# Nanobody designs against a Trm112p-like protein

The target was a Trm112p-like protein from Viridiplantae.

Target sequence: MRLLTHNMLACNIKGVTKGFPLGIEHTRLETKESELNADFLRHIFPKLDWKAFHEAAQSVGVNNIPDQVEPVMLDDDEFLRKFHHALLEVHLEEGALICPETGRRFPVTKGVPNMLLNEDEV

Starting nanobody, numbered sequentially along the chain: EVQLVESGGGLVQPGGSLRLSCTTSTSISSLLITGWYRQAPGKQRELVASIPMAARLKYADSMKGRFTISRDNARNTVFLEMNNLTTEDTAVYYCNADKLISVDGFADYWGQGTQVTVSS

In silico complex, binder last:
């Protein structure tokens, strides 16, 4: 699971209103290099919750992401490399995503989060 | 291939309201994020609102309190409700969706656009 996917997930348990961002517990992280696409990064940037992404990056050991981004930074190759690496190259392979309100754990196995809810949770 | 079809544009007076619809050819649950962009004459296309698969809403600051994005997963439809419209809201409104297609690839899809004209 990449941090792009993490930014798009929330706890959807019935009655939960503060189910985002999910906490991250990691037992295995992997770096998988991929081709940087600057146009995609500029496209996806306004769709991200940047605060949630910055906090998630720190939780997986990536501490070089600025907490605020000015529009001119999207033309900076150094920033785009850091952004690309954190967003798309760090993979949570084993661990869990944690509801910040209820503490409910959603396991991540082989890079796939299991977001399925029990019948009493819907 | 994902097809997006917008409807609900038109001519409206200042202070009026419109509801835009976007129907997707695939399940909305298979899309990473859906949303609305607009492009006024002589301006760059800008994000209006987006709704990810997790239903965490995001709006451009200038649209907060006037515009509402929502979805109906059963009908594969995304809505944009626009209230208190001004001449500044005159633009072509585009539905957009992003889909994860590979380990290192994303596809973005766009509708043809629907014209919104705010004039007295």
């Amino acid at each position: 699971m990449r941090l792009l996917t993490h930014n798009m997930l929330a706890c959807n348990i019935k009655g939960v209103t503060k189910g985002f961002p999910l906490g991250i517990e990691h037992t295995r992280l992997e770096t998988k290099e991929s081709e940087l696409n600057a146009d995609f990064l500029r496209h996806i940037f306004p769709k991200l919750d940047w605060k949630a992404f910055h906090e998630a990056a720190q939780s997986v050991g990536v501490n070089n992401i600025p907490d605020q981004v000015e529009p001119v930074m999207l033309d900076d190759d150094e920033f785009l490399r850091k952004f690309h690496h954190a967003l798309l190259e760090v993979h949570l392979e084993e661990g869990a995503l944690i509801c910040p309100e209820t503490g409910r754990r959603f396991p991540v196995t082989k890079g796939v989060p299991n977001m399925l809810l029990n019948e009493d949770e819907v | 291939e994902v097809q997006l079809v917008e409807s609900g544009g038109g001519l409206v007076q200042p202070g009026g309201s419109l509801r835009l619809s976007c129907t997707t050819s695939t399940s909305i649950s298979s899309l990473l994020i859906t949303g609305w962009y607009r492009q006024a004459p002589g301006k760059q296309r800008e994000l209006v609102a987006s709704i990810p698969m997790a239903a965490r809403l995001k709006y451009a600051d200038s649209m907060k309190g006037r515009f509402t994005i929502s979805r109906d997963n059963a009908r594969n439809t995304v809505f944009l409700e626009m209230n208190n419209l001004t001449t500044e809201d005159t633009a072509v409104y585009y539905c957009n969706a992003d889909k994860l297609i590979s380990v290192d690839g994303f596809a973005d899809y766009w509708g043809q656009g629907t014209q919104v004209t705010v004039s007295s």

All structures and binding outcomes here were computed predictions, not measurements.

## 1. L100→I and F106→N

Our first design paired L100→I with F106→N in CDR3 and was predicted to be deleterious. In the starting binder, our reference, L100 only grazed target R2, while F106 lay against target L4, F40 and L88. The variant could not be placed reliably. Putting a small polar amide on that hydrophobic patch was the likelier problem, though the edits were not separated.

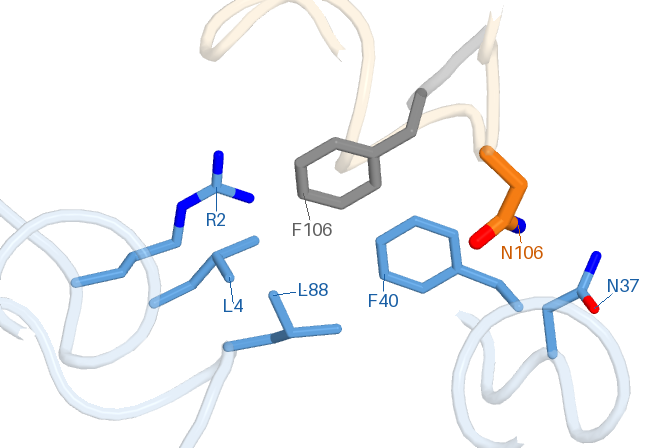
F106→N near target L4, F40 and L88, with the old side chain gray, the new one orange and target residues blue. These views use one predicted model apiece and draw its polar contacts as dashes; some don't hold up in repeat predictions, and the text doesn't count them.

## 2. L32→E and I33→A

In CDR1, L32→E with I33→A was predicted to be neutral. Binder position 32 lost target L4 but kept M8, and position 33 lost M8 but kept K47. The pose shifted: binder A54 gave up its backbone hydrogen bond to target M8, while binder Y37 and S50 formed bonds to target H43 and the P46 backbone. Those gains may have offset the losses. We kept the reference.

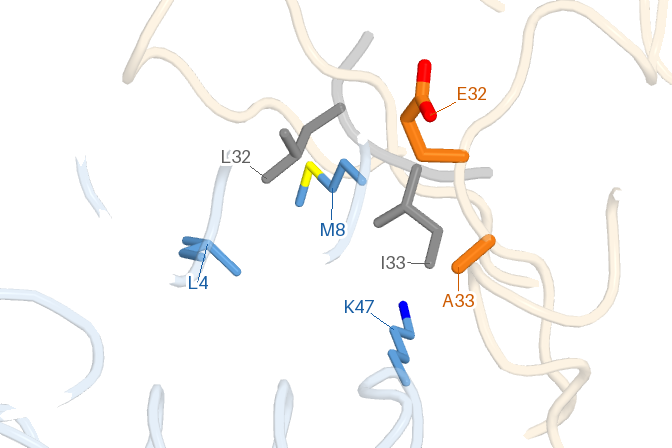
L32→E and I33→A beside target L4, M8 and K47.

## 3. V103→D

The single CDR3 edit V103→D was predicted to be beneficial, and this design became the reference. Valine had made a backbone hydrogen bond to target R2, whereas aspartate held no consistent contact. The contacts therefore did not explain the gain, although a carboxylate might suit the neighborhood of a positively charged arginine.

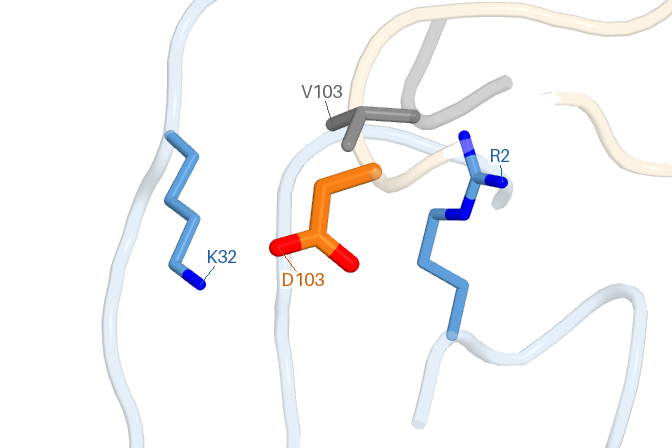
V103→D with target R2 and K32.

## 4. G105→S

For G105→S, also in CDR3, the prediction was deleterious, so the reference stood. Glycine had brushed target R2; serine made no lasting contact, and binder F106 now leaned on R2. Serine may have altered the loop's shape, but these small changes offered no clear cause.

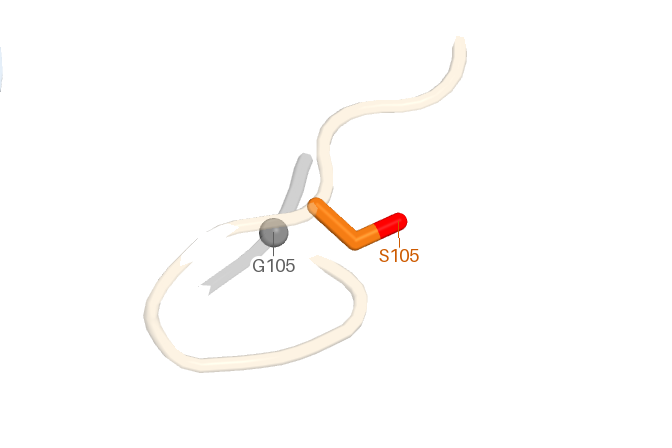
G105→S, with no target residue close enough to be drawn.

## 5. L32→I and R56→G

Combining L32→I in CDR1 with R56→G in CDR2 was predicted to be deleterious. In the reference, binder L32 touched target L4 and M8, and binder R56 rested on target F20. The variant had no dependable binding mode. Glycine removed the side chain facing F20 and isoleucine reshaped a hydrophobic contact, so either could have been responsible.

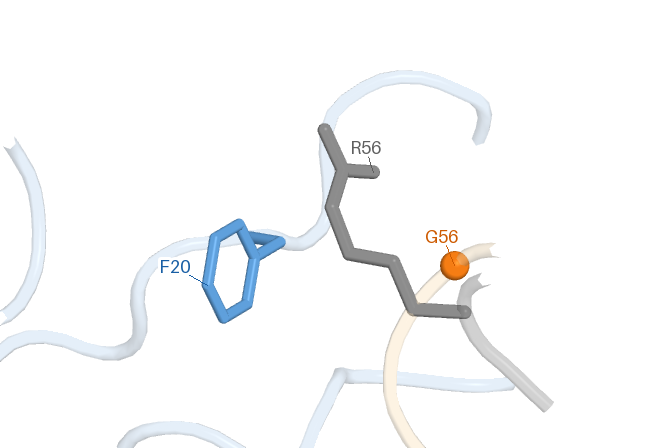
R56→G near target F20, with the variant laid onto the earlier design's pose.

## 6. A54→S and R56→Y

Two CDR2 edits, A54→S and R56→Y, were together predicted to be strongly beneficial. Like alanine, binder S54 touched target L9 and bonded backbone to backbone with M8. It added hydrogen bonds to the target backbone at M8 and A10, and its own backbone bonded to target N12. Binder Y56 covered target A10 as well as F20.

A small hydroxyl beside exposed backbone and an aromatic ring on a nonpolar surface both made chemical sense, and apparently outweighed binder K58 losing its hold on target P46, K47 and L48. Neither edit could claim the credit alone, and both entered the reference.

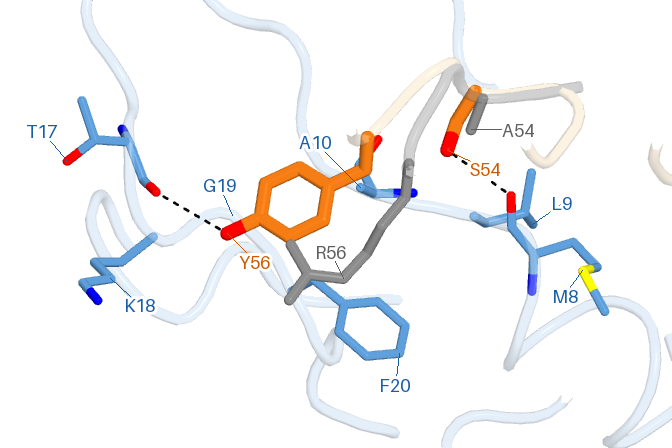
A54→S and R56→Y beside target M8, L9, A10 and F20.

## 7. Y56→F and D98→E

Next came Y56→F in CDR2 with D98→E in CDR3, predicted to be strongly deleterious. Binder Y56 had lain over target A10 and F20, while binder D98 hydrogen-bonded to target H43 and formed a salt bridge with K47. The edits merely removed a hydroxyl and added a methylene, yet no convincing complex emerged. This design alone could not tell us which mattered.

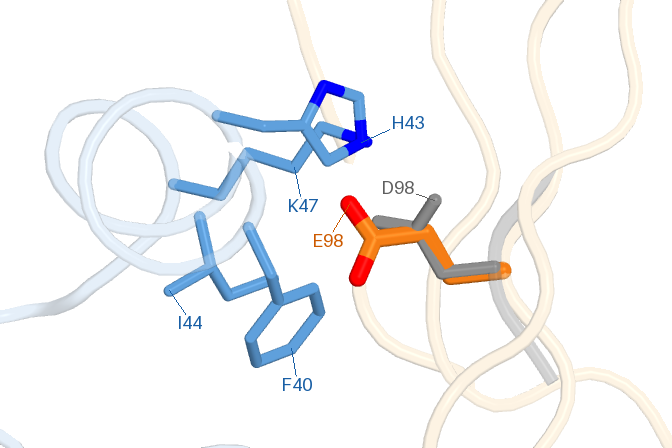
D98→E near target H43 and K47, with the variant laid onto the earlier design's pose.

## 8. L32→F and D104→N

A strongly deleterious prediction followed for L32→F in CDR1 with D104→N in CDR3. Phenylalanine kept leucine's contacts with target L4 and M8. Binder D104 had skimmed target R2 and S34, whereas asparagine hydrogen-bonded to target N37 and the E35 backbone. Meanwhile, binder M53 left target M8 and L9, and binder S54 lost its backbone-to-backbone bond with M8. The new CDR3 bonds apparently could not make up for a loosened CDR2.

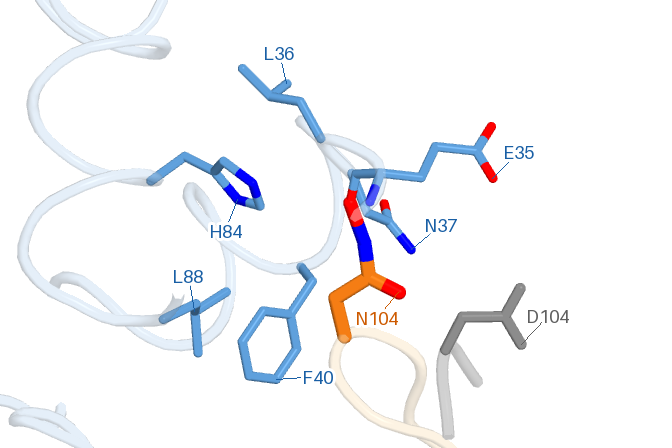
D104→N near target E35 and N37, with the old binder laid onto the new pose.

## 9. P52→A

On its own, P52→A in CDR2 was predicted to be highly deleterious. Alanine still touched target M8, as proline had, but its neighbors suffered: binder M53 lost target M8 and L9, and binder S54 lost its bond to the target A10 backbone. This suggested that position 52 helped seat the rest of the loop, a job alanine did poorly.

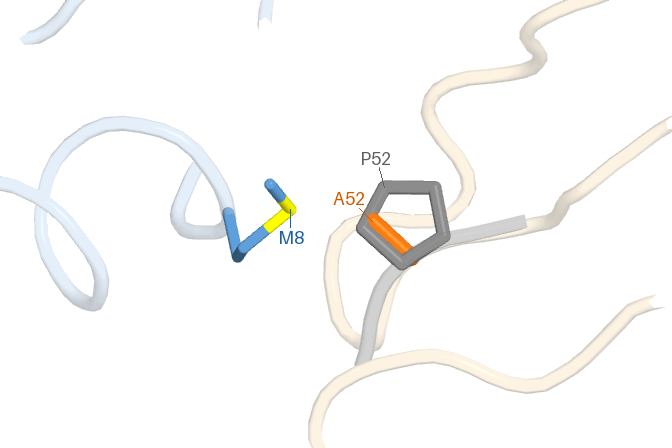
P52→A beside target M8.

## 10. D98→E

We then saw D98→E by itself, and it was predicted to be strongly deleterious. Aspartate had engaged target H43 and K47; with glutamate, the binder found no reliable placement. Since the charge was unchanged, the likely issue was reach, with the longer side chain misplacing the carboxylate. This edit was enough to account for design 7, leaving the effect of Y56→F unknown.

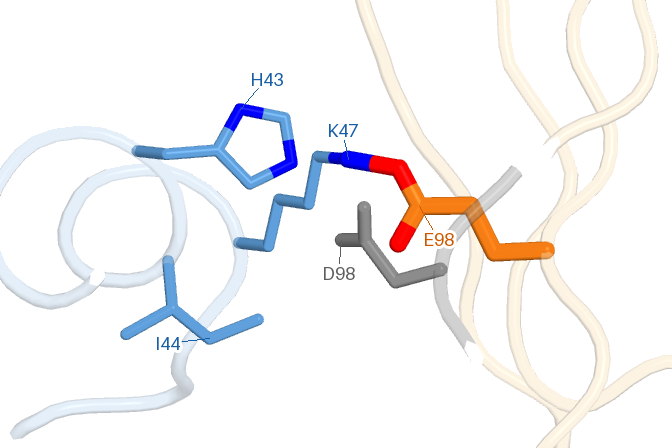
D98→E beside target H43, I44 and K47.

## 11. L32→I and M53→S

The prediction for L32→I in CDR1 with M53→S in CDR2 was strongly deleterious. Isoleucine kept target L4 but lost M8, and serine abandoned methionine's contacts with target M8 and L9. Binder S54 lost its bond to target A10, and binder Y56 also slipped off that residue. Fresh contacts from binder Y37 and K58 evidently did not compensate for the thinner hydrophobic cover around target M8.

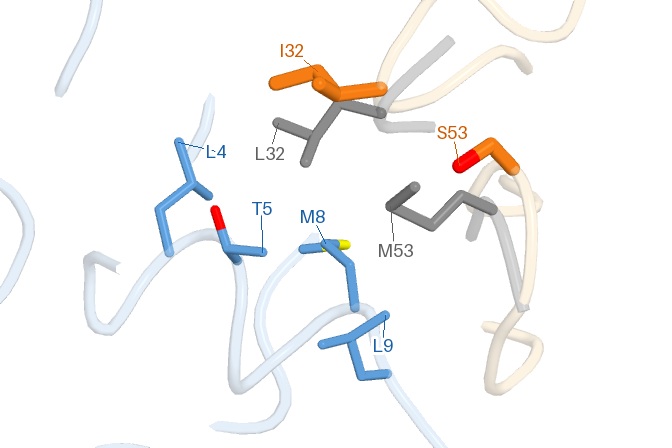
L32→I and M53→S near target L4, M8 and L9.

## 12. M53→Y and D108→R

Pairing M53→Y in CDR2 with D108→R in CDR3 was likewise predicted to be very deleterious. Tyrosine retained target L9 but not M8, and binder Y56 lost target A10. Arginine pressed against target H43, which aspartate had only grazed. A rigid ring may have fitted less well than flexible methionine, but the charge reversal could also have contributed.

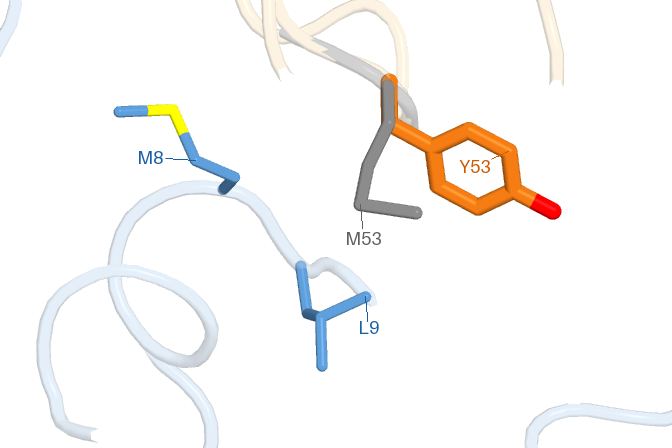
M53→Y beside target M8 and L9.

## 13. N96→H and G105→A

Within CDR3, N96→H with G105→A was predicted to be strongly deleterious. Binder N96 had hydrogen-bonded to target K47, while binder G105 had no persistent partner. The variant's position on the target was too uncertain to interpret. A bulkier ring might have disturbed the bond to K47, or alanine might have restricted the loop.

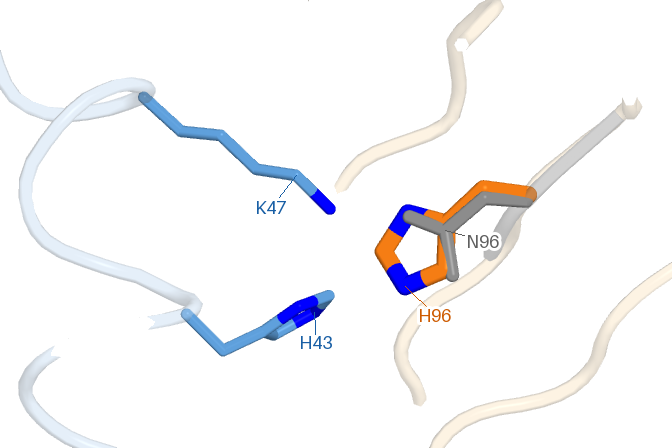
N96→H near target H43 and K47, with the variant laid onto the earlier design's pose.

## 14. L32→M and Y56→S

Together, L32→M in CDR1 and Y56→S in CDR2 gave a strongly deleterious prediction. Methionine lost target L4 and scarcely reached M8, and serine made neither of tyrosine's contacts with target A10 and F20. Binder M53 also left target M8 and L9, and binder S54 lost its bond to target N12. Although binder F106 gained target I44, the loss of nonpolar contact elsewhere probably dominated.

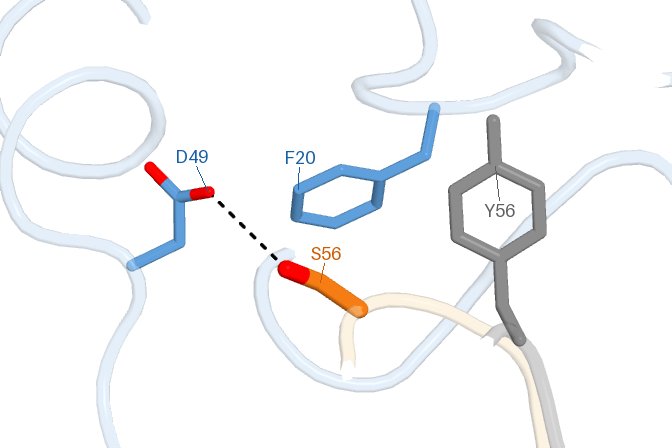
Y56→S near target F20 and D49, with the old binder laid onto the new pose.

## 15. S50→N and K58→F

The CDR2 pair S50→N and K58→F was predicted to be highly deleterious. Asparagine sat more closely against target K47 than serine had, while phenylalanine lost lysine's faint contact with target D49. Binder S54 and Y56 also let go of target N12 and A10, respectively. Removing a positive charge near D49, or crowding K47, may have unsettled the loop.

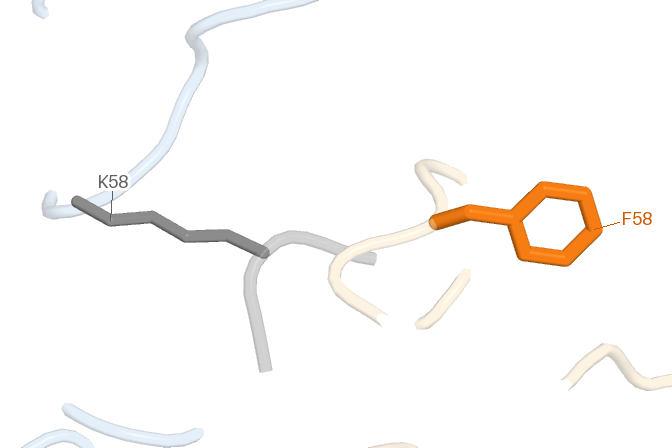
K58→F, with the old binder laid onto the new pose and no target residue close enough to be drawn.

## 16. P52→T and G105→S

With P52→T in CDR2 and G105→S in CDR3, the design was predicted to be beneficial, and both edits joined the reference. Threonine preserved proline's contact with target M8 and added a hydrogen bond to its backbone, while binder S54 gave up its bonds there. Threonine offered both a methyl group and a hydroxyl, which plausibly suited this spot better than alanine had.

Binder position 105 remained without a stable contact. Because G105→S alone had been deleterious in an earlier reference, threonine was the likelier source of the gain, though it was never tested separately.

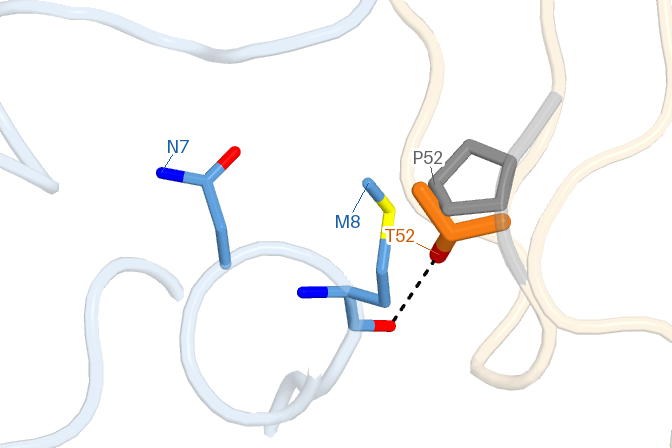
P52→T beside target N7 and M8.

## 17. K58→D and N96→R

K58→D in CDR2 with N96→R in CDR3 was predicted to be strongly deleterious. In the new reference, binder K58 hydrogen-bonded to target N7 and the backbones of N7 and K47, and binder N96 bonded to target K47. The variant adopted a different pose, with aspartate forming a salt bridge to K47 and arginine finding no regular partner. That bridge apparently could not replace the lost bonds, and arginine may have been repelled by the target lysine.

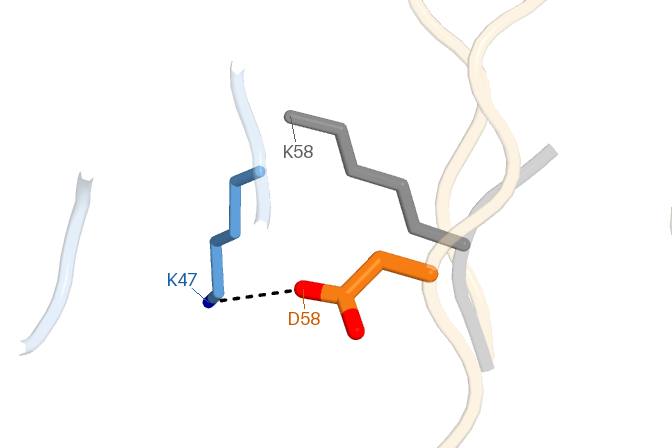
K58→D near target K47, with the old binder laid onto the new pose.

## What the predictions favored

The best overall was design 16, carrying P52→T, A54→S, R56→Y, V103→D and G105→S. It was predicted to bind far better than the starting nanobody, with a confidently modelled interface.

Final sequence: EVQLVESGGGLVQPGGSLRLSCTTSTSISSLLITGWYRQAPGKQRELVASITMSAYLKYADSMKGRFTISRDNARNTVFLEMNNLTTEDTAVYYCNADKLISDDSFADYWGQGTQVTVSS

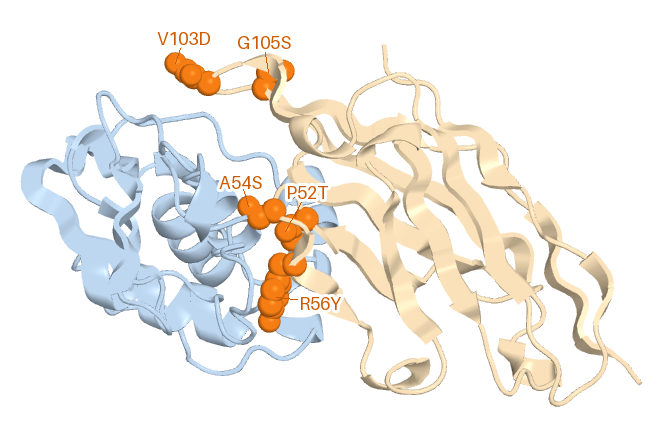
The final complex, with the target pale blue, the binder pale orange and side chains that differ from the start shown as orange spheres.

The predictions favored hydrophobic cover around target L4, M8 and L9, supplied by binder L32, I33 and M53, although CDR1 tolerated one more polar pair of edits. They favored small hydroxyl side chains at binder positions 52 and 54, bonding to the target backbone at M8 and A10. Aromatic rings suited binder position 56, over target A10 and F20, and position 106, against target L4, F40 and L88.

Around target H43 and K47, the favored arrangement was binder N96 and a short carboxylate at 98, with binder K58 bonding to nearby backbone and framework residues Y37 and L47 resting against K47. Aspartate was preferred to valine at binder position 103, which in the final model bonded to target R2 through its backbone.

The clearest edits to avoid were D98→E and P52→A. Paired edits also argued, less directly, against shrinking binder positions 53, 56 or 106, enlarging 96, or replacing K58. Above all, the predictions favored keeping CDR2 seated along target M8 to A10, even when an edit offered new contacts elsewhere.